# Fitting a nanobody to an IS110 family transposase

The surface this nanobody covers is a mostly helical patch on an IS110 family transposase from the Terrabacteria group. A tryptophan and a loop histidine lie there among charged and aliphatic side chains.

Target sequence: MTKSCNHSDLANAALFRVVIVRMRWHEPTKTYVARRTVQRLSKREIIRCLKRYVAREIYHLICKPHPTPEVPDVSHA

Starting nanobody: QLQLVESGGGLVQAGGSMRLSCAASRNIANLYMGWHRQAPGKQRELVAKIYSDSTIYADSVKGRFTISRDNTKNTVYLQMNSLKVEDTAVYYCAAAFAYTGEEYWGQGTQVTVSS

Modelled complex:
Amino acid sequence: MTKSCNHSDLANAALFRVVIVRMRWHEPTKTYVARRTVQRLSKREIIRCLKRYVAREIYHLICKPHPTPEVPDVSHA
Amino acid sequence: QLQLVESGGGLVQAGGSMRLSCAASRNIANLYMGWHRQAPGKQRELVAKIYSDSTIYADSVKGRFTISRDNTKNTVYLQMNSLKVEDTAVYYCAAAFAYTGEEYWGQGTQVTVSS
């Protein structure tokens, strides 16, 4: 279980596929690509950055600790 | 695996209206979904897409086409009004999942706008 949470456990080909789909479909990703292109990064460099971002996002979704029951935050009551 | 089944295409006169439907074989709430079209001799282009409640349209169809979805029926719609001969194309429903990179396409439905 915990070993599957390493960044190295995310297949590079799967991350590439996620990035390509997002570049086609996801508007904030398109905006990021446009900005980095103005900043003179190559397409390859931009994709590398997006893969790292996606990997961190997936890591946090998979590897977050299961929430333990906690006392409700009374500041919102 | 996701299956997409399109319906609603056909022949229509310029100025007319038509609604396309795309039924998905599973829940669509967290999918990118949209419509693309390909006219003869042209590259396939985006027409409209929807993710959650956010919609994006190609400039050529803004104000005339409306994309919507019904998550209880796992269906996405494209309402096309004020149709022009230039809208003649094969229309494809497409879907993509943000976390796996899976992308799925329907078979396409012909829309022909006669003058």

Every structure and binding outcome here is computed, not measured.

At the start, binder Y32, H36, K49, A94 and A96 surround target W25. Binder K49 and E103 form salt bridges with target E27 and R24, respectively, and CDR3 also reaches target R17, R22, E57 and L61. Each step mutates the parent sequence, meaning the best design so far, and is judged against it.

## CDR2 and the middle of CDR3

Problem 1. Binder S52, in CDR2, makes no lasting contact. Could S52Y cost the binder some of its grip?

Solution. No, the predicted grip tightens, and S52Y is kept. Y52 only grazes target P72, but binder Y32 now meets target V21 and binder Y51 meets target H26, so the benefit may be indirect.

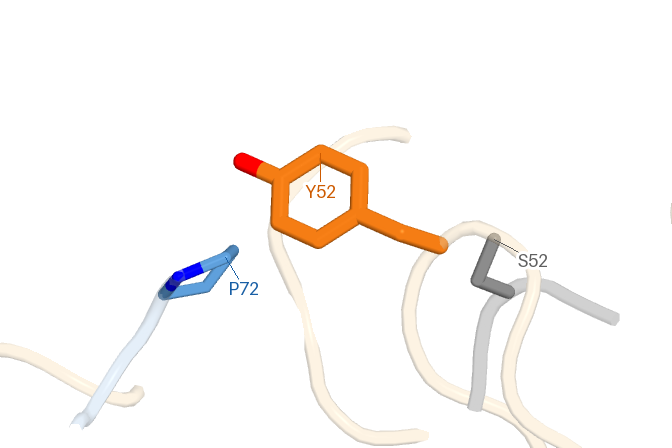
S52Y near target P72, with the old side chain gray, the new one orange and the target blue. Each close-up shows one of several predicted models, with close polar atoms joined by dashes; the text follows the consensus of the predictions, so the two can differ.

Problem 2. Binder I56, in CDR2, rests against target E27, and the backbone of A98, in CDR3, hydrogen-bonds to target R22. Is the binder worse after I56T and A98Y?

Solution. No, it is predicted to bind better, and both mutations join the parent sequence. T56 hardly reaches E27. Y98 keeps the backbone bond, lies against target R22, H26 and E57, and adds hydrogen bonds to R22 and E57. These may outweigh losing the packing gained in step 1 and binder Y99's hydrogen bond to E57, though neither mutation is tested alone.

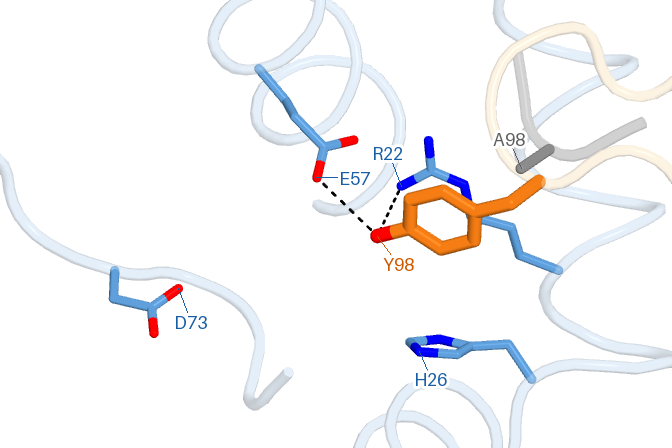
A98Y with target R22, H26, E57 and D73.

Problem 3. Binder Y98 engages target R22, H26 and E57, while Y99 leans on target E57 and L61. Could you say whether Y98Q with Y99D is a favorable change?

Solution. No, it is predicted to be highly unfavorable. Q98 retains only packing against R22. D99 forms a salt bridge with R22 but sits near the negative E57. Lost ring contacts and charge repulsion may both contribute.

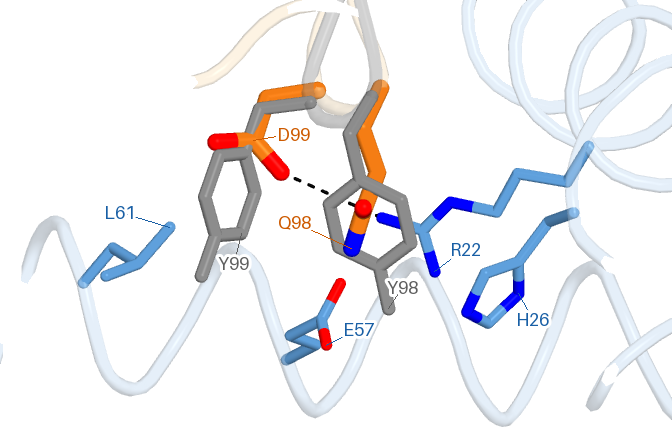
Y98Q and Y99D with target R22, H26, E57 and L61.

Problem 4. Binder T56 brushes target E27, and Y99 covers target E57 and L61. Does T56I with Y99R weaken or strengthen the association?

Solution. It weakens the modelled association. I56 regains its packing against E27, but R99 holds only L61, and binder Y98 stops packing against E57. A flat ring may suit this spot better than a flexible cation, even beside an acid, but the two mutations are not separated.

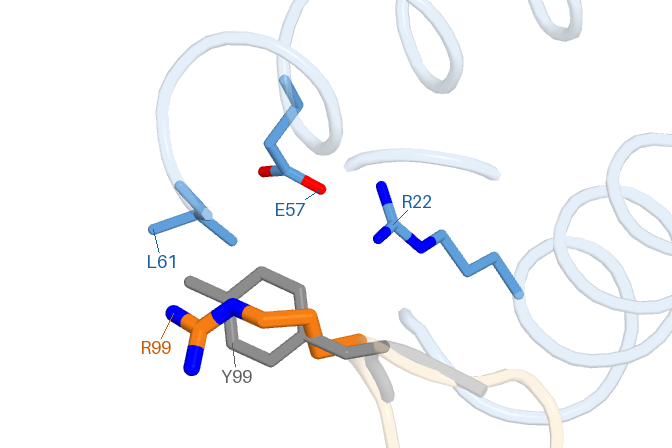
Y99R with target R22, E57 and L61.

## CDR3 and the target's arginines

Problem 5. Binder E102 makes only glancing contact with target R17. Can we order E102T without worrying about losing binding?

Solution. No, binding is expected to drop. T102 has no stable partner on the target, and so small a change in contacts does not explain the result.

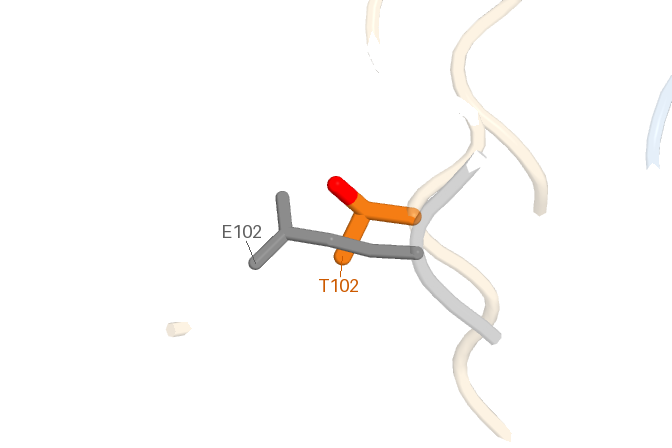
E102T, with no target residue near enough to draw.

Problem 6. Binder Y98 contacts target R22, H26 and E57. Binder E103 lies along target R24, pairs with its charge and hydrogen-bonds to target W25. What's the verdict on Y98P with E103D?

Solution. Unfavorable: weaker predicted binding. P98 keeps only the backbone bond to R22, and D103 only the salt bridge. Binder Y32 gains packing against target V21 and R22, and binder Y51 against H26, apparently without making up the difference. This step alone cannot apportion the loss.

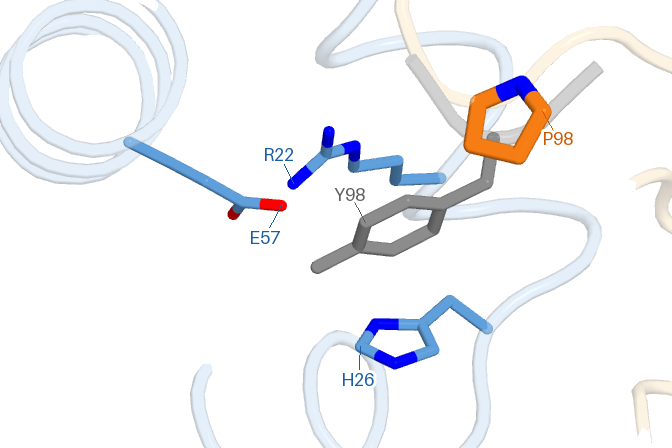
Y98P with target R22, H26 and E57.

Problem 7. Starting from those same contacts, could Y98A with E103D cost the binder some grip?

Solution. Yes, the predicted grip loosens greatly, and the binder cannot be placed reliably. Only position 98 differs from step 6, so proline serves better than alanine here, perhaps because it stiffens the loop.

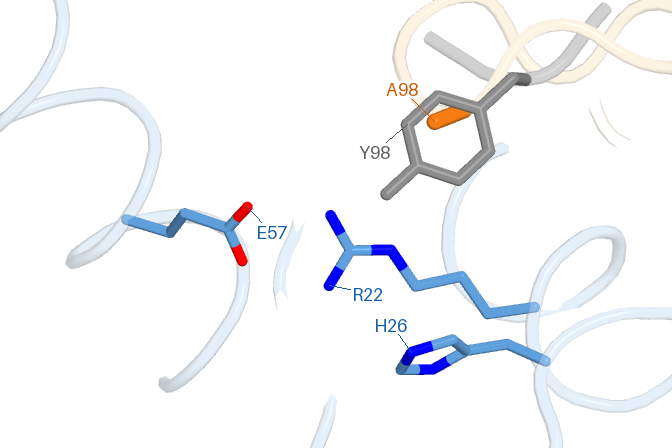
Y98A with target R22, H26 and E57.

Problem 8. Binder E103 links target R24 and W25. Is the binder worse than the parent sequence after E103Q?

Solution. Yes, it is computed to bind worse. Q103 hydrogen-bonds to both residues but loses the salt bridge and packing with R24. Glutamine has glutamate's reach without its charge, which suggests that the charge matters.

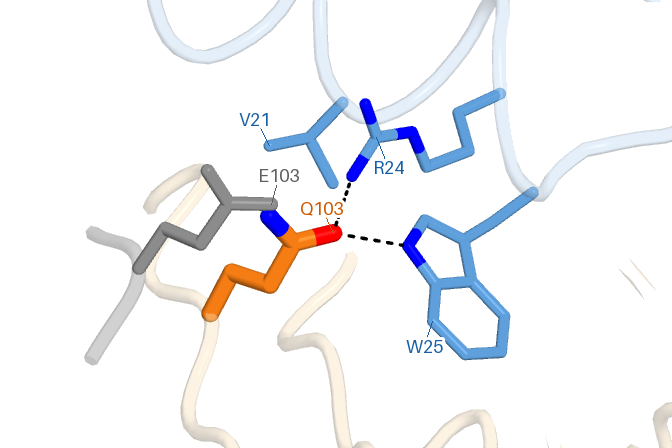
E103Q with target V21, R24 and W25.

Problem 9. E103D shortens that same link to target R24 and W25 by one carbon. Would you call it favorable on its own?

Solution. No, the prediction is strongly unfavorable. D103 keeps the salt bridge but loses the R24 packing and the W25 bond, and binder T100 loses its backbone bond to target R17. Reach seems to matter even more than charge. The milder loss in step 6 also suggests that Y98P cushions this mutation.

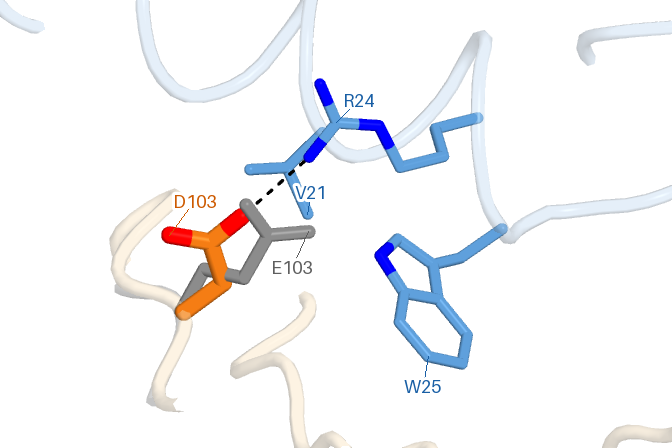
E103D with target V21, R24 and W25.

## The pocket around target W25

Problem 10. In CDR1, binder Y32 lies against target W25 and H26, and G34 just reaches W25. Does Y32S with G34M weaken or strengthen the association?

Solution. It sharply weakens the predicted association, leaving no trustworthy arrangement of the complex. Serine may remove a pocket wall while methionine crowds the tryptophan, and either could be responsible.

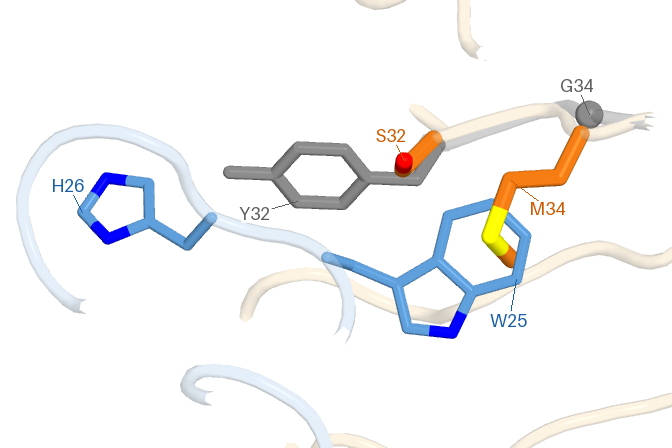
Y32S and G34M laid onto the parent sequence's pose, with target W25 and H26.

Problem 11. Binder A94, at the base of CDR3, sits against target W25. Can we order A94V without risking binding?

Solution. No, binding is expected to fall. V94 still meets W25, so the contacts offer no explanation. A branched side chain may simply fit less comfortably.

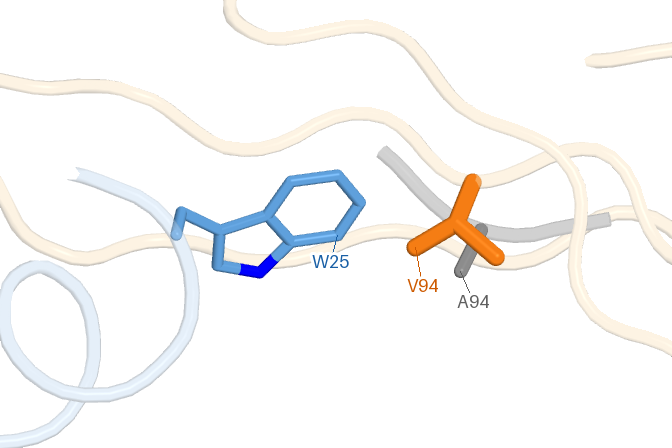
A94V with target W25.

Problem 12. Binder G34 lightly touches target W25. What's the verdict on G34V alone?

Solution. Unfavorable: far weaker predicted binding, with no dependable placement of the binder. Glycine has no side chain, so it probably leaves room that the tryptophan needs.

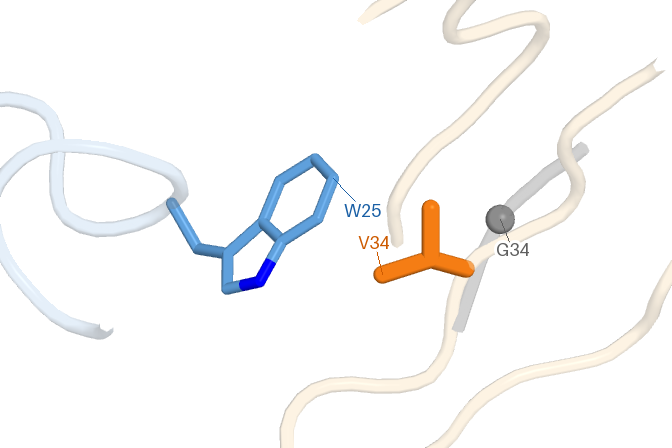
G34V with target W25.

Problem 13. Binder Y32 flanks target W25 and H26, and Y98 contacts target R22, H26 and E57. Could Y32F with Y98P cost some grip?

Solution. No, the modelled grip tightens, and both mutations are carried forward. F32 nestles against target V21, R22, W25 and H26, while P98 keeps the backbone bond to R22. Binder K49 adds a hydrogen bond to the backbone of target R24, and binder Y51 meets H26. Similar packing appears in step 6, so proline may make room for neighboring rings. The effect of removing the hydroxyl at position 32 is not isolated.

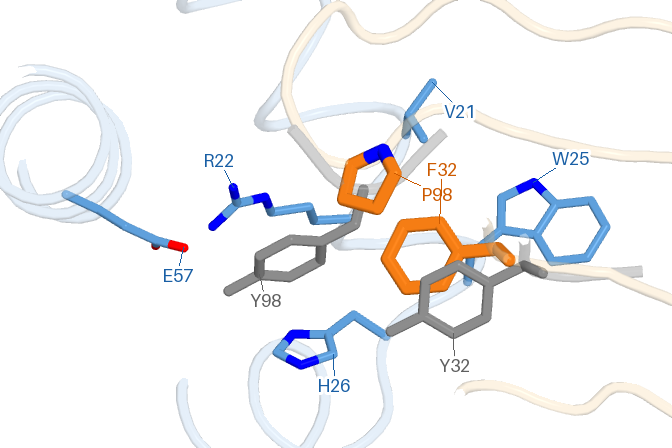
Y98P and Y32F with target V21, R22, W25, H26 and E57.

Problem 14. Binder G34 still skims target W25. Is the binder worse than the new parent sequence after G34L?

Solution. Yes, it is predicted to bind far worse. Binder L34 and framework L46 press against W25, and binder Y99 bonds to the backbone of target P67 and T68. However, binder F32 loses target R22, and binder K49 loses its bond to target R24 and its packing against target E27. The added bulk probably shifts the binder out of its seat.

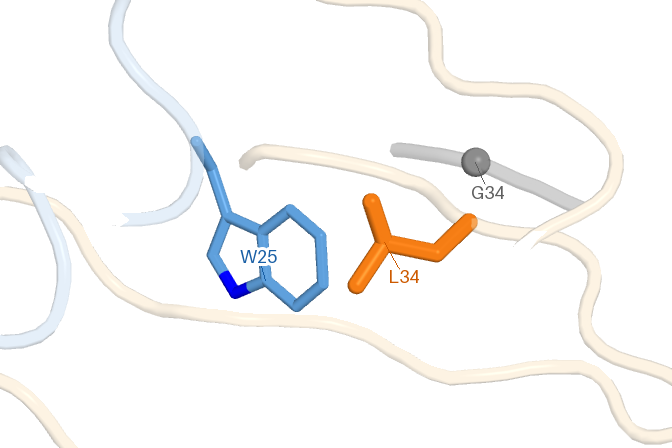
G34L with target W25.

## Beside target E27 and V21

Problem 15. Binder T56, in CDR2, scarcely touches target E27. Could you say whether T56P is favorable?

Solution. It is predicted to be about neutral, and the parent sequence keeps T56. P56 settles against E27, while binder K49 loses its own packing there and its bond to the backbone of target W25. Gain and loss may cancel.

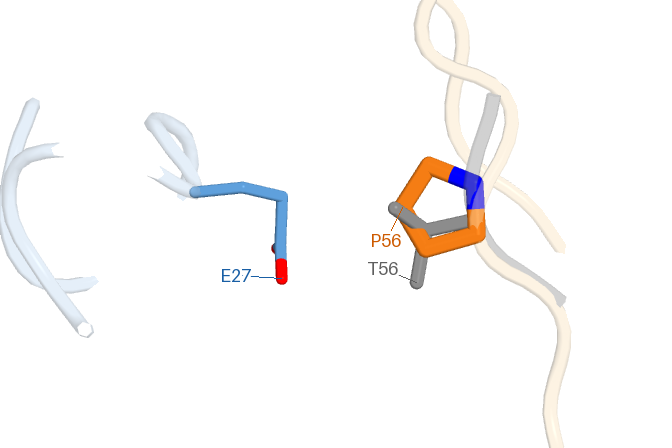
T56P with target E27.

Problem 16. Binder F32 contacts target V21, R22, W25 and H26, and G101, in CDR3, grazes target R17, V18 and V21. Does F32Y with G101L weaken or strengthen the association?

Solution. It greatly weakens the computed association, and no reliable complex emerges. Earlier designs accommodate Y32, so leucine crowding the target helix is the likelier cause, though G101L is not tested alone.

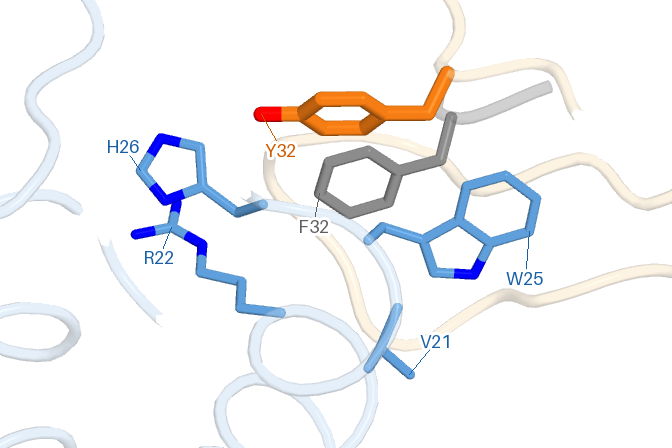
F32Y with target V21, R22, W25 and H26.

## The whole interface

The best design comes from step 13 and differs from the start by Y32F, S52Y, I56T and A98P. It is predicted to bind far better than the start, with a confidently modelled interface.

Final nanobody: QLQLVESGGGLVQAGGSMRLSCAASRNIANLFMGWHRQAPGKQRELVAKIYYDSTTYADSVKGRFTISRDNTKNTVYLQMNSLKVEDTAVYYCAAAFPYTGEEYWGQGTQVTVSS

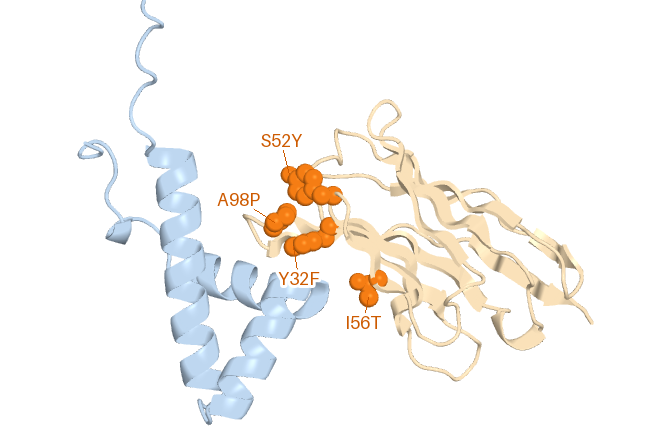
The final complex, with the target pale blue, the binder pale orange and side chains that differ from the start as orange spheres.

The predictions favor a binder that encloses target W25 with F32, H36, K49 and the small A94 and A96, while G34 leaves room. They favor glutamate at binder position 103, with both the charge for target R24 and the length to reach W25. Binder K49 supplies another salt bridge, to target E27, although no substitute is tested.

Along CDR3, the favored design has backbone hydrogen bonds from P98 and T100 to target R22 and R17, and the Y99 ring against target E57 and L61. Proline at 98 paired with phenylalanine at 32 does better than tyrosine at both. In CDR2, tyrosine beats serine at 52, while 56 accepts threonine or proline.

The predictions argue against added bulk at binder positions 34 and 94, a shorter or neutral side chain at 103, and threonine in place of E102. Less certainly, since the evidence comes from paired mutations, they also disfavor serine at 32, a charge at 99 and a large side chain at 101.